Engineer: How does a nanobody grip a surface where a run of aspartates lies among aromatic side chains? Carboxylates need polar partners to replace the water they lose, while rings favor nonpolar cover. That is the problem at this site on a DUF6593 domain-containing protein from an unclassified Peniophora.

The target sequence, possibly a single domain, is: MRLEVSQPREGTTLIVDEFRTASYTITPVKNAENMSVIMKTGQSGEEVIAKFDFRTLRADRFWLHGKELDISKYLEKKAFSSTRTFMTAHGRTYSWAPAGVSSLVLRNNGGWEIGRSHNASRGIMGKEKHGAYIEIDDYDDLFQDLDELVITFAYIKERERRDRGA

The starting nanobody is: QVQLVESGGGSVQAGGSLRLSCAASGSISSFTATGWYRQAPGKQRELVAAIYSSGSTRYADFVKGRFTISRDNAKNTVYLQMNSLKPEDTAVYYCKAIQRSSNKGSLSDYYWGQGTQVTVSS

Folding the sequences together gives this model.
């Protein structure tokens, strides 16, 4: 399954699966420049599924379905490692790790690659221009966890973006 | 190398039934998932039904209760039984199989069939 990643407006990220069964918007909060909200749009309407408060010199704040969690425990990063590990509400463990320039690889608990992000390409000789996307293996357990895969991806990418700009 | 061949498509009146078959060149027990997708003219390809190696099934909301996915490992075939067909079900139906890579550092392999036309007249 491919998730298309786009920026329809400055500061807003749109993630849509290729079958258009759900979409996710990551939008900065009006008049709160360090806060972002993730909204899921599905068949039953719109829902806020996560909120981030990106802070300088302090731990970020994170809400999952309106409940504040410790992001350092939810999306754990070991010392001297760029790998971040999380467990979903369904009890499955995943990790995001860097792969090349600004790409992320998603692995399951068994160490299998089950997803990979791809940056947008401007197009060069022999390759077409394309937007950014995430490839994810299409099986039952990943569909149950898709929201948290998107939430964790969005956090890591935005944290990386802010760290470069700082 | 896996090859998938769809069959069982055709024309039927509204309210009728069709059974689609997806025959695989390899053992279907080695697939993590096999599914049916459809594409109507001018629309995006969409999931219809999937069956997983666990035996679990998934259906799109629009087909729940009318269609049934099943598999026969002895025949290396996955079926889609489509009942109570509607004109809106008119599309090319594709079989897709997912096979886990032998390399932990690679995504699964995906295989598509050529498609079979289903036409439902009012």
């Amino acid at each position: 399954m491919r998730l298309e990643v786009s920026q329809p407006r400055e500061g807003t990220t749109l993630i849509v699966d290729e079958f258009r069964t759900a979409s996710y918007t990551i939008t900065p909060v009006k008049n709160a420049e360090n806060m972002s909200v993730i909204m899921k749009t599905g068949q039953s309407g719109e829902e806020v599924i996560a909120k981030f408060d990106f802070r300088t010199l302090r731990a970020d704040r994170f809400w999952l379905h309106g409940k504040e969690l410790d992001i350092s425990k939810y999306l754990e990063k070991k010392a001297f490692s760029s790998t971040r590990t999380f467990m979903t509400a369904h009890g499955r463990t995943y990790s995001w790790a860097p792969a090349g320039v600004s790409s992320l690889v998603l692995r399951n608990n068994g160490g299998w690659e089950i997803g990979r992000s791809h940056n947008a390409s401007r197009g060069i000789m022999g390759k077409e221009k394309h937007g950014a996307y995430i490839e994810i293996d299409d099986y039952d357990d990943l569909f149950q966890d898709l929201d948290e895969l998107v939430i964790t991806f969005a956090y890591i990418k935005e944290r990386e973006r802010r760290d470069r700009g700082a | 190398q896996v090859q998938l061949v769809e069959s069982g498509g055709g024309s039927v009146q509204a309210g009728g039934s069709l059974r689609l078959s997806c025959a695989a060149s390899g053992s279907i027990s080695s697939f993590t998932a096999t599914g049916w997708y459809r594409q109507a003219p001018g629309k995006q390809r969409e999931l219809v039904a999937a069956i997983y190696s666990s035996g679990s099934t998934r259906y799109a909301d629009f087909v729940k209760g009318r269609f049934t996915i099943s598999r026969d490992n002895a025949k290396n075939t996955v079926y889609l039984q489509m009942n109570s067909l509607k004109p809106e079900d008119t599309a090319v139906y594709y079989c897709k199989a997912i096979q886990r890579s032998s390399n932990k550092g690679s995504l699964s392999d995906y295989y598509w069939g050529q498609g079979t036309q289903v036409t439902v007249s009012s």

Analyst: Every structure and outcome here is a computed prediction, not an assay result. Each candidate carries replacements in the binder and is compared with the baseline, the best design so far.

Engineer: In CDR3, S108 hydrogen-bonds to target D137 through both backbone and side chain. Does S108H compromise binding?

Analyst: Yes, predicted binding is weaker, so serine stays. The candidate has no reliable pose, but a bulky imidazole probably cannot reproduce the small hydroxyl's fit against the carboxylate.

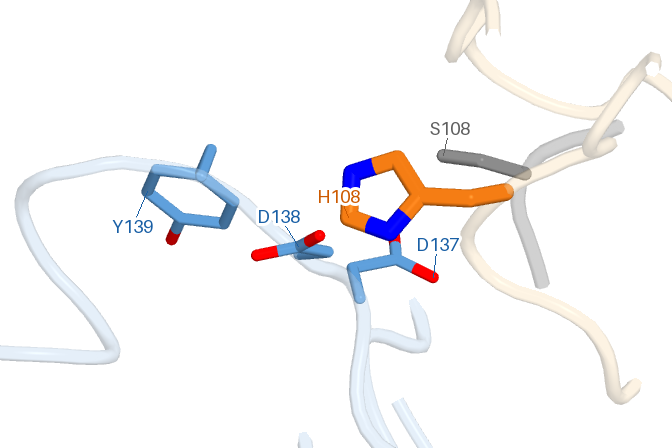
S108H is overlaid on the earlier pose near target D137, D138 and Y139, with the old side chain gray, the new one orange and target residues blue. Here and below, any dashes link polar atoms that lie close in one sampled model; only those that persist from model to model count as bonds in the text.

Engineer: In CDR2, Y52 rests against target Y139 and D140. In CDR3, I98 meets target D138, G105 grazes E113 and R116, and L107 covers E113, I114, G115 and E135. With Y52S+I98S+G105R+L107F, would the binder hold on more firmly?

Analyst: Yes, more firmly in the prediction, and this becomes the baseline. F107 keeps leucine's partners and adds target D137. S52 only brushes target D140, S98 has no lasting contact, and R105 sits near a like charge, target R107. The broader ring may help, as may removing bulk beside the aspartates, but no single replacement can take the credit.

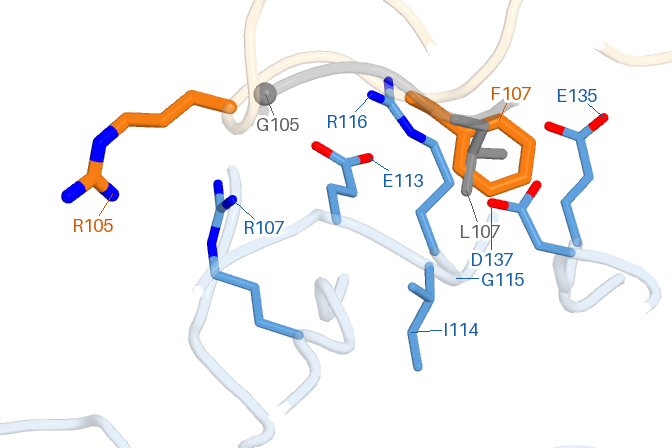
L107F and G105R are shown with target R107, E113 through R116, E135 and D137.

Engineer: A33 in CDR1 just reaches target D138. Verdict on A33Y?

Analyst: Detrimental to predicted binding, so the baseline stands. No dependable pose emerges to explain why, though the large ring may be hard to accommodate in this sequence.

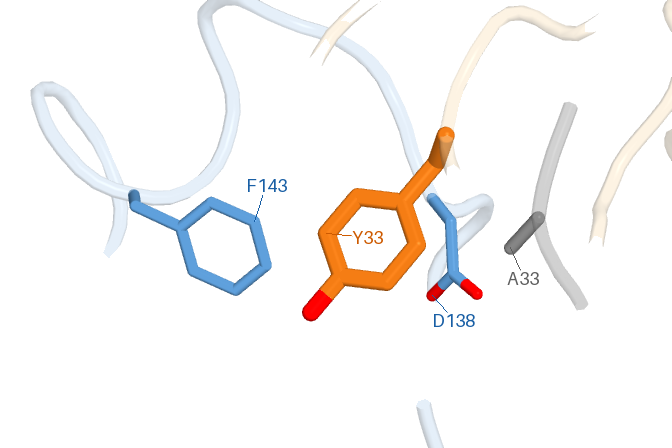
A33Y is shown beside target D138 and F143.

Engineer: A33 still skims target D138, and S101 in CDR3 skims target W112. Does A33Y+S101N improve complementarity?

Analyst: Yes, predicted binding improves greatly, and both replacements join the baseline. Y33 lies against target D138 and F143. Binder T32 now meets target D140, and binder S98 touches D138 and hydrogen-bonds to its backbone. Since A33Y alone does harm, S101N makes the difference here, yet N101 still only skims target W112. It might alter the loop's shape so that the tyrosine fits, but its contacts don't explain the effect.

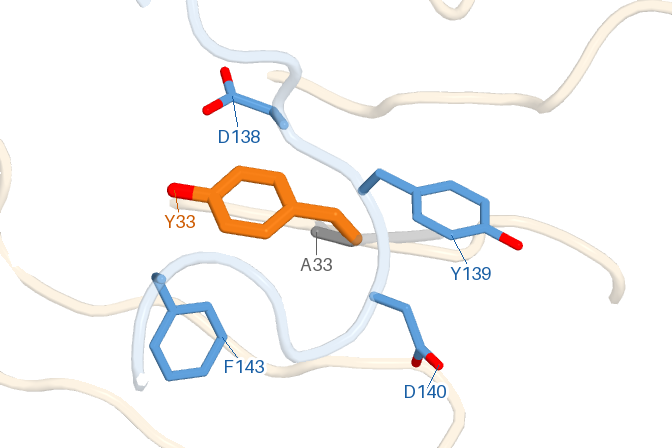
A33Y is shown with target D138, Y139, D140 and F143, the old binder overlaid on the new pose.

Engineer: S53 in CDR2 hydrogen-bonds to target D140, and S98 has that bond to the D138 backbone. Does S53D+S98R bind less or more avidly?

Analyst: Far less avidly, by prediction, and neither is kept. There is no trustworthy pose. Aspartate would put a negative charge in place of a donor beside target D140, and arginine may be too long for the space at 98 despite its attractive charge. Either could be responsible.

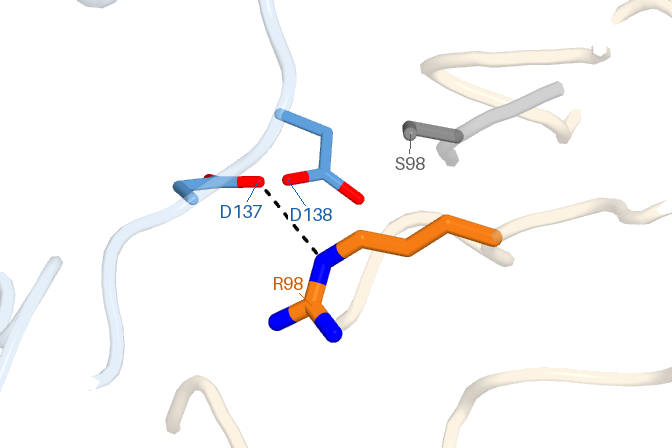
S98R is shown beside target D137 and D138.

Engineer: Y33 contacts target D138 and F143, the CDR2 serines S54 and S56 hydrogen-bond to target D141, and S102 in CDR3 grazes target W112. Tell me whether Y33F+S54F+S56D+S102R leaves binding better or worse.

Analyst: Much worse in the prediction, with no settled pose, so the baseline holds. Phenylalanine and aspartate cannot donate the serines' hydrogen bonds, and aspartate could repel target D141. That is a plausible cause, although the other replacements may contribute.

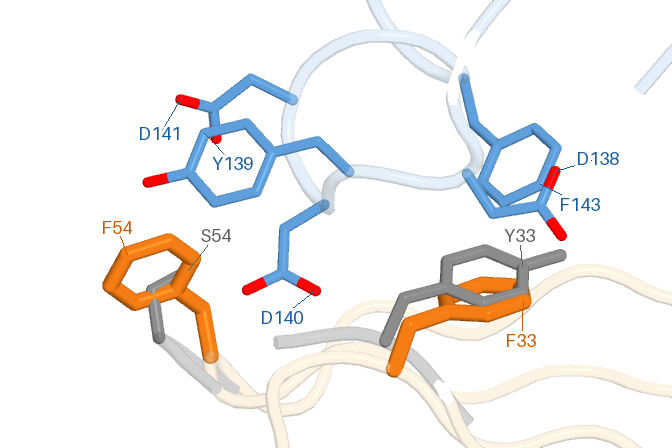
Y33F and S54F are shown with target D138 through D141 and F143.

Engineer: In the baseline, S52 sits against target D140 and hydrogen-bonds to D141. Does S52N compromise binding?

Analyst: Yes, predicted binding falls sharply, and serine stays. The candidate cannot be placed with confidence. Asparagine can also donate hydrogen bonds, so polarity alone seems insufficient: the position probably needs serine's short reach in this arrangement.

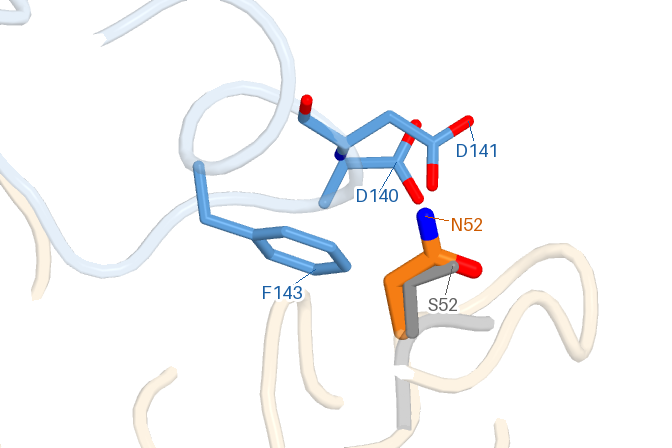
S52N is overlaid on the earlier pose near target D140, D141 and F143.

Engineer: K104 in CDR3 lies along target W112, bonds to the backbone of target G110, and pairs backbone to backbone with E113. Y33 leans on target D138 and F143. Would Y33F+K104N hold the target more firmly?

Analyst: No, the modelled hold is far weaker, and both are dropped. F33 has no stable contact, and N104 merely brushes target W112. Binder S30, A50 and S52 gain contacts, but T32 loses its backbone pairing with target D140, S56 its bond to D141, and S98 its packing on D138. The tyrosine hydroxyl, the long lysine chain or both may help keep the loops aligned.

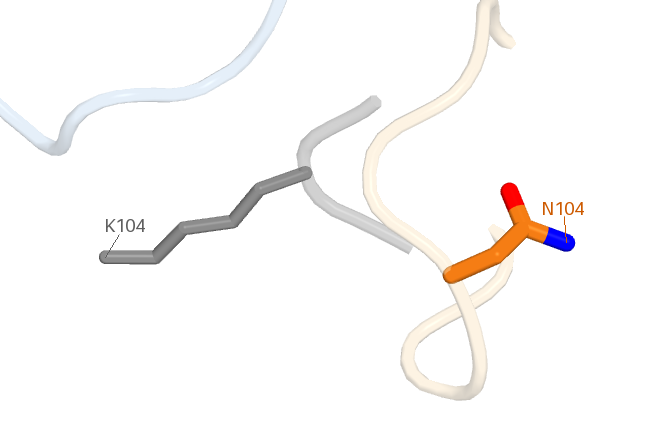
K104N is shown with the old binder overlaid on the new pose and no target residue near enough to draw.

Engineer: Y110 in CDR3 hydrogen-bonds to target D137 and the backbone of D138, while Y33 covers D138 and F143. Verdict on Y33A+Y110G?

Analyst: Strongly detrimental, as computed, so both tyrosines stay. The binder adopts a different pose, with A33 against target F19 and R20 and binder G110 lacking a steady partner. Removing both rings probably takes away support around target D138, though their shares cannot be separated.

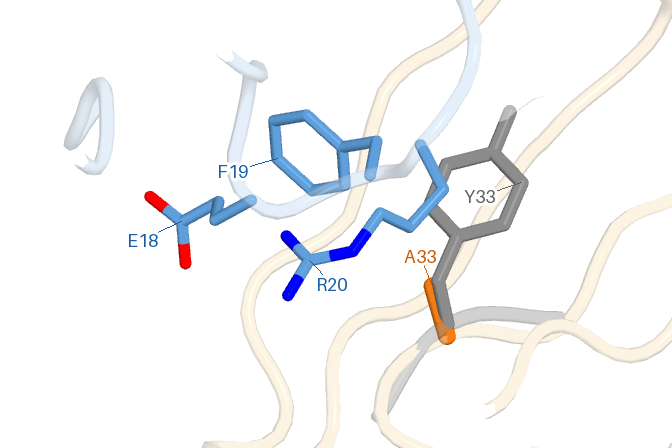
Y33A is shown with target E18, F19 and R20, the old binder overlaid on the new pose.

Engineer: R58 in CDR2 now hydrogen-bonds to target T21 and lies against T21 and F143. Does R58Y improve complementarity?

Analyst: Yes, predicted binding improves, and Y58 enters the baseline. It nestles against target R20 and F143. Framework L47 gains contact with target F19 and R20, and binder S52 with D141. A neutral ring probably suits the neighboring phenylalanine and arginine better than another positive charge does.

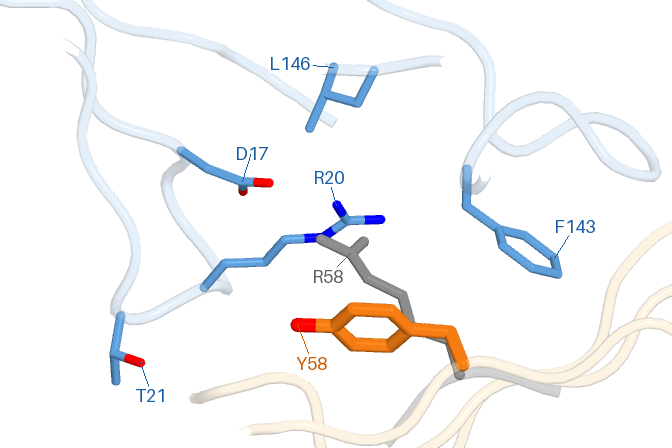
R58Y is shown among target D17, R20, T21, F143 and L146.

Engineer: S53 bonds to target D140. In CDR3, R100 forms a salt bridge with target D137 and contacts W112 and Y139, F107 spans E113 through G115, E135 and D137, and Y110 bonds to D137 and D138. Does S53R+R100K+F107M+Y110K bind less or more avidly?

Analyst: Far less avidly, the prediction says, and none is carried forward. R53 finds no steady partner, K100 keeps the aromatic contacts but loses the salt bridge, and binder T32 loses some of its hold on target D140. K110 does pair with target D137, and M107 covers much of the old patch. Adding positive charge near an acidic surface apparently cannot make up for lost geometry.

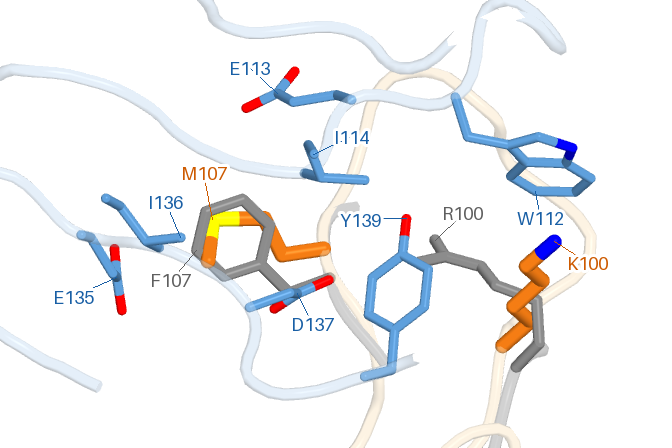
F107M and R100K are shown with target W112, E113, I114, E135, I136, D137 and Y139.

Engineer: Take F107 alone, lying across target E113, I114, G115, E135 and D137. Tell me whether F107N leaves binding better or worse.

Analyst: Predicted binding is far worse, so phenylalanine stays. No convincing pose appears. Target G115 has no side chain, which likely leaves a flat stretch of strand that a ring covers well and a small polar amide covers poorly.

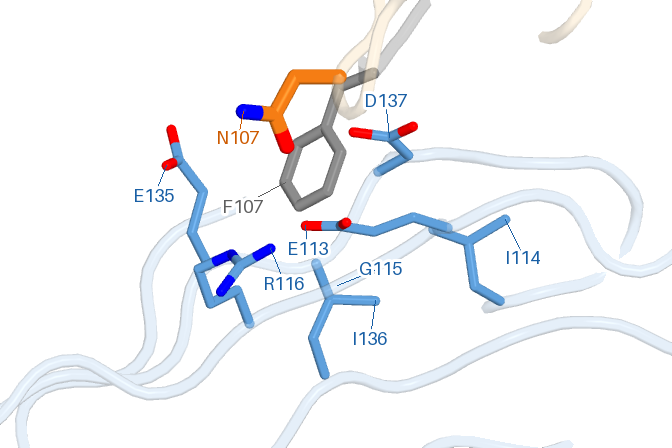
F107N is shown with target E113 through R116 and E135 through D137.

Engineer: S56 bonds to target D141 and touches F143, while F107 occupies that same patch. Does S56T+F107W compromise binding?

Analyst: Yes, modelled binding weakens, and the baseline is unchanged. T56 keeps serine's contacts and adds target Q144, while W107 hydrogen-bonds to target E113 and reaches I136. Binder R100 and Y110 gain contacts too, but T32 loses its bonds to the target D140 backbone, and S52 its packing on D141. Extra bulk at either position may ease the binder off the acidic loop.

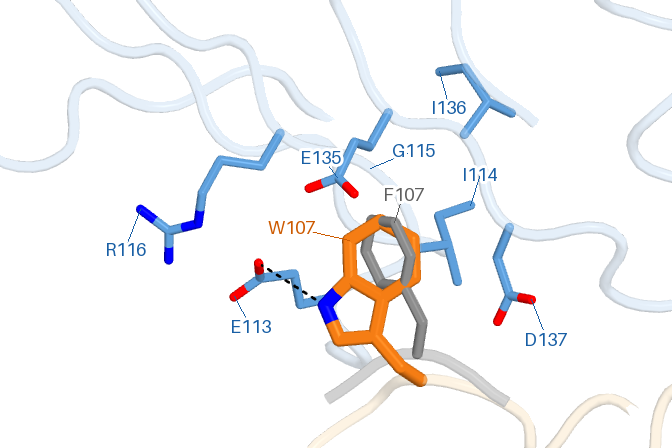
F107W is shown against target E113 through R116 and E135 through D137.

Engineer: S56 again has target D141 and F143 as partners, and N103 in CDR3 hardly reaches target W112. Would S56N+N103S hold on more firmly?

Analyst: No, it is predicted to hold about as firmly as before, so the baseline stays. N56 preserves the bond to target D141 and rests against D141 and Q144, while S103 remains peripheral. In the framework, Q44 picks up target R20 as L47 trades F19 and R20 for T21. Position 56 seems more tolerant of asparagine than position 52.

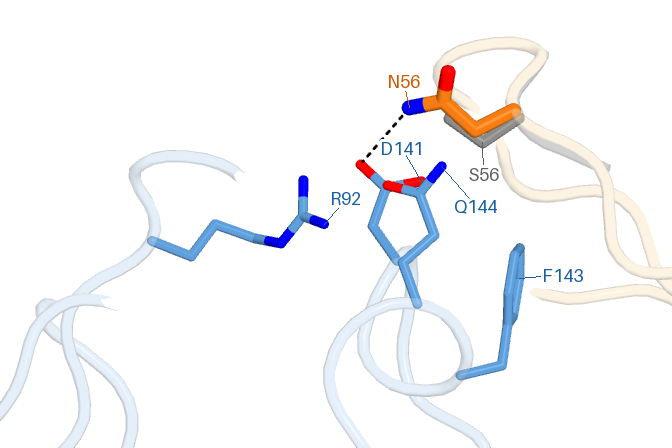
S56N is shown with target R92, D141, F143 and Q144.

Engineer: T32 in CDR1 contacts target Y139 and D140 and bonds to the D140 backbone. S52 fits against target D140, D141 and F143, S53 bonds to D140, and R100 bridges to D137 beside W112 and Y139. Verdict on T32S+S52F+S53N+R100I?

Analyst: Highly detrimental in the prediction, with no credible pose, and nothing is kept. Phenylalanine may crowd position 52 now that Y33 is present, and isoleucine cannot form the salt bridge, but the individual effects are unresolved.

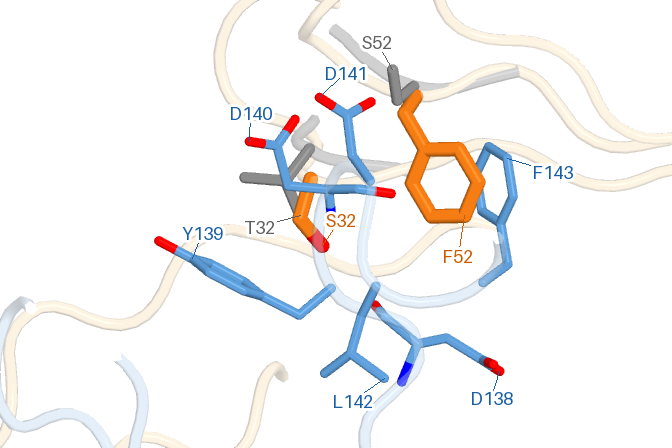
S52F and T32S are overlaid on the earlier pose beside target D138 through F143.

Engineer: Which design comes out best overall?

Analyst: The one carrying A33Y+Y52S+R58Y+I98S+S101N+G105R+L107F. It is predicted to bind far better than the start, with a confidently modelled interface.

Its sequence is: QVQLVESGGGSVQAGGSLRLSCAASGSISSFTYTGWYRQAPGKQRELVAAISSSGSTYYADFVKGRFTISRDNAKNTVYLQMNSLKPEDTAVYYCKASQRNSNKRSFSDYYWGQGTQVTVSS

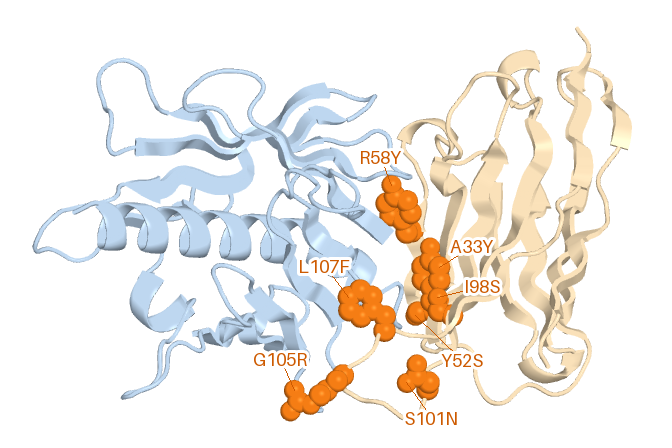
The whole final complex is shown with the target pale blue, the binder pale orange and side chains that differ from the start as orange spheres.

Engineer: What does this target want from a binder?

Analyst: The predictions favor well-placed hydrogen-bond donors along its acidic loop. Binder T32 and serines 52, 53, 54 and 56 engage target D140 and D141, while S98, S108 and Y110 engage D137 and D138. Binder K96 and R100 supply salt bridges to D138 and D137 respectively.

Around that polar center, they favor rings: binder F107 over the target strand at G115, and Y58 and Y33 against target F143, with Y33 helping only alongside N101. The long chains of binder R100 and K104 cover target W112, and framework Y37, R45, L47 and the binder's own W112 gather around target F19.

They disfavor enlarging serine 52 or 108 and putting a small polar residue at 107. The combined replacements also suggest avoiding acidic residues opposite the aspartates, stripping the tyrosines at 33 and 110, or exchanging short donors for arginine on the strength of charge alone.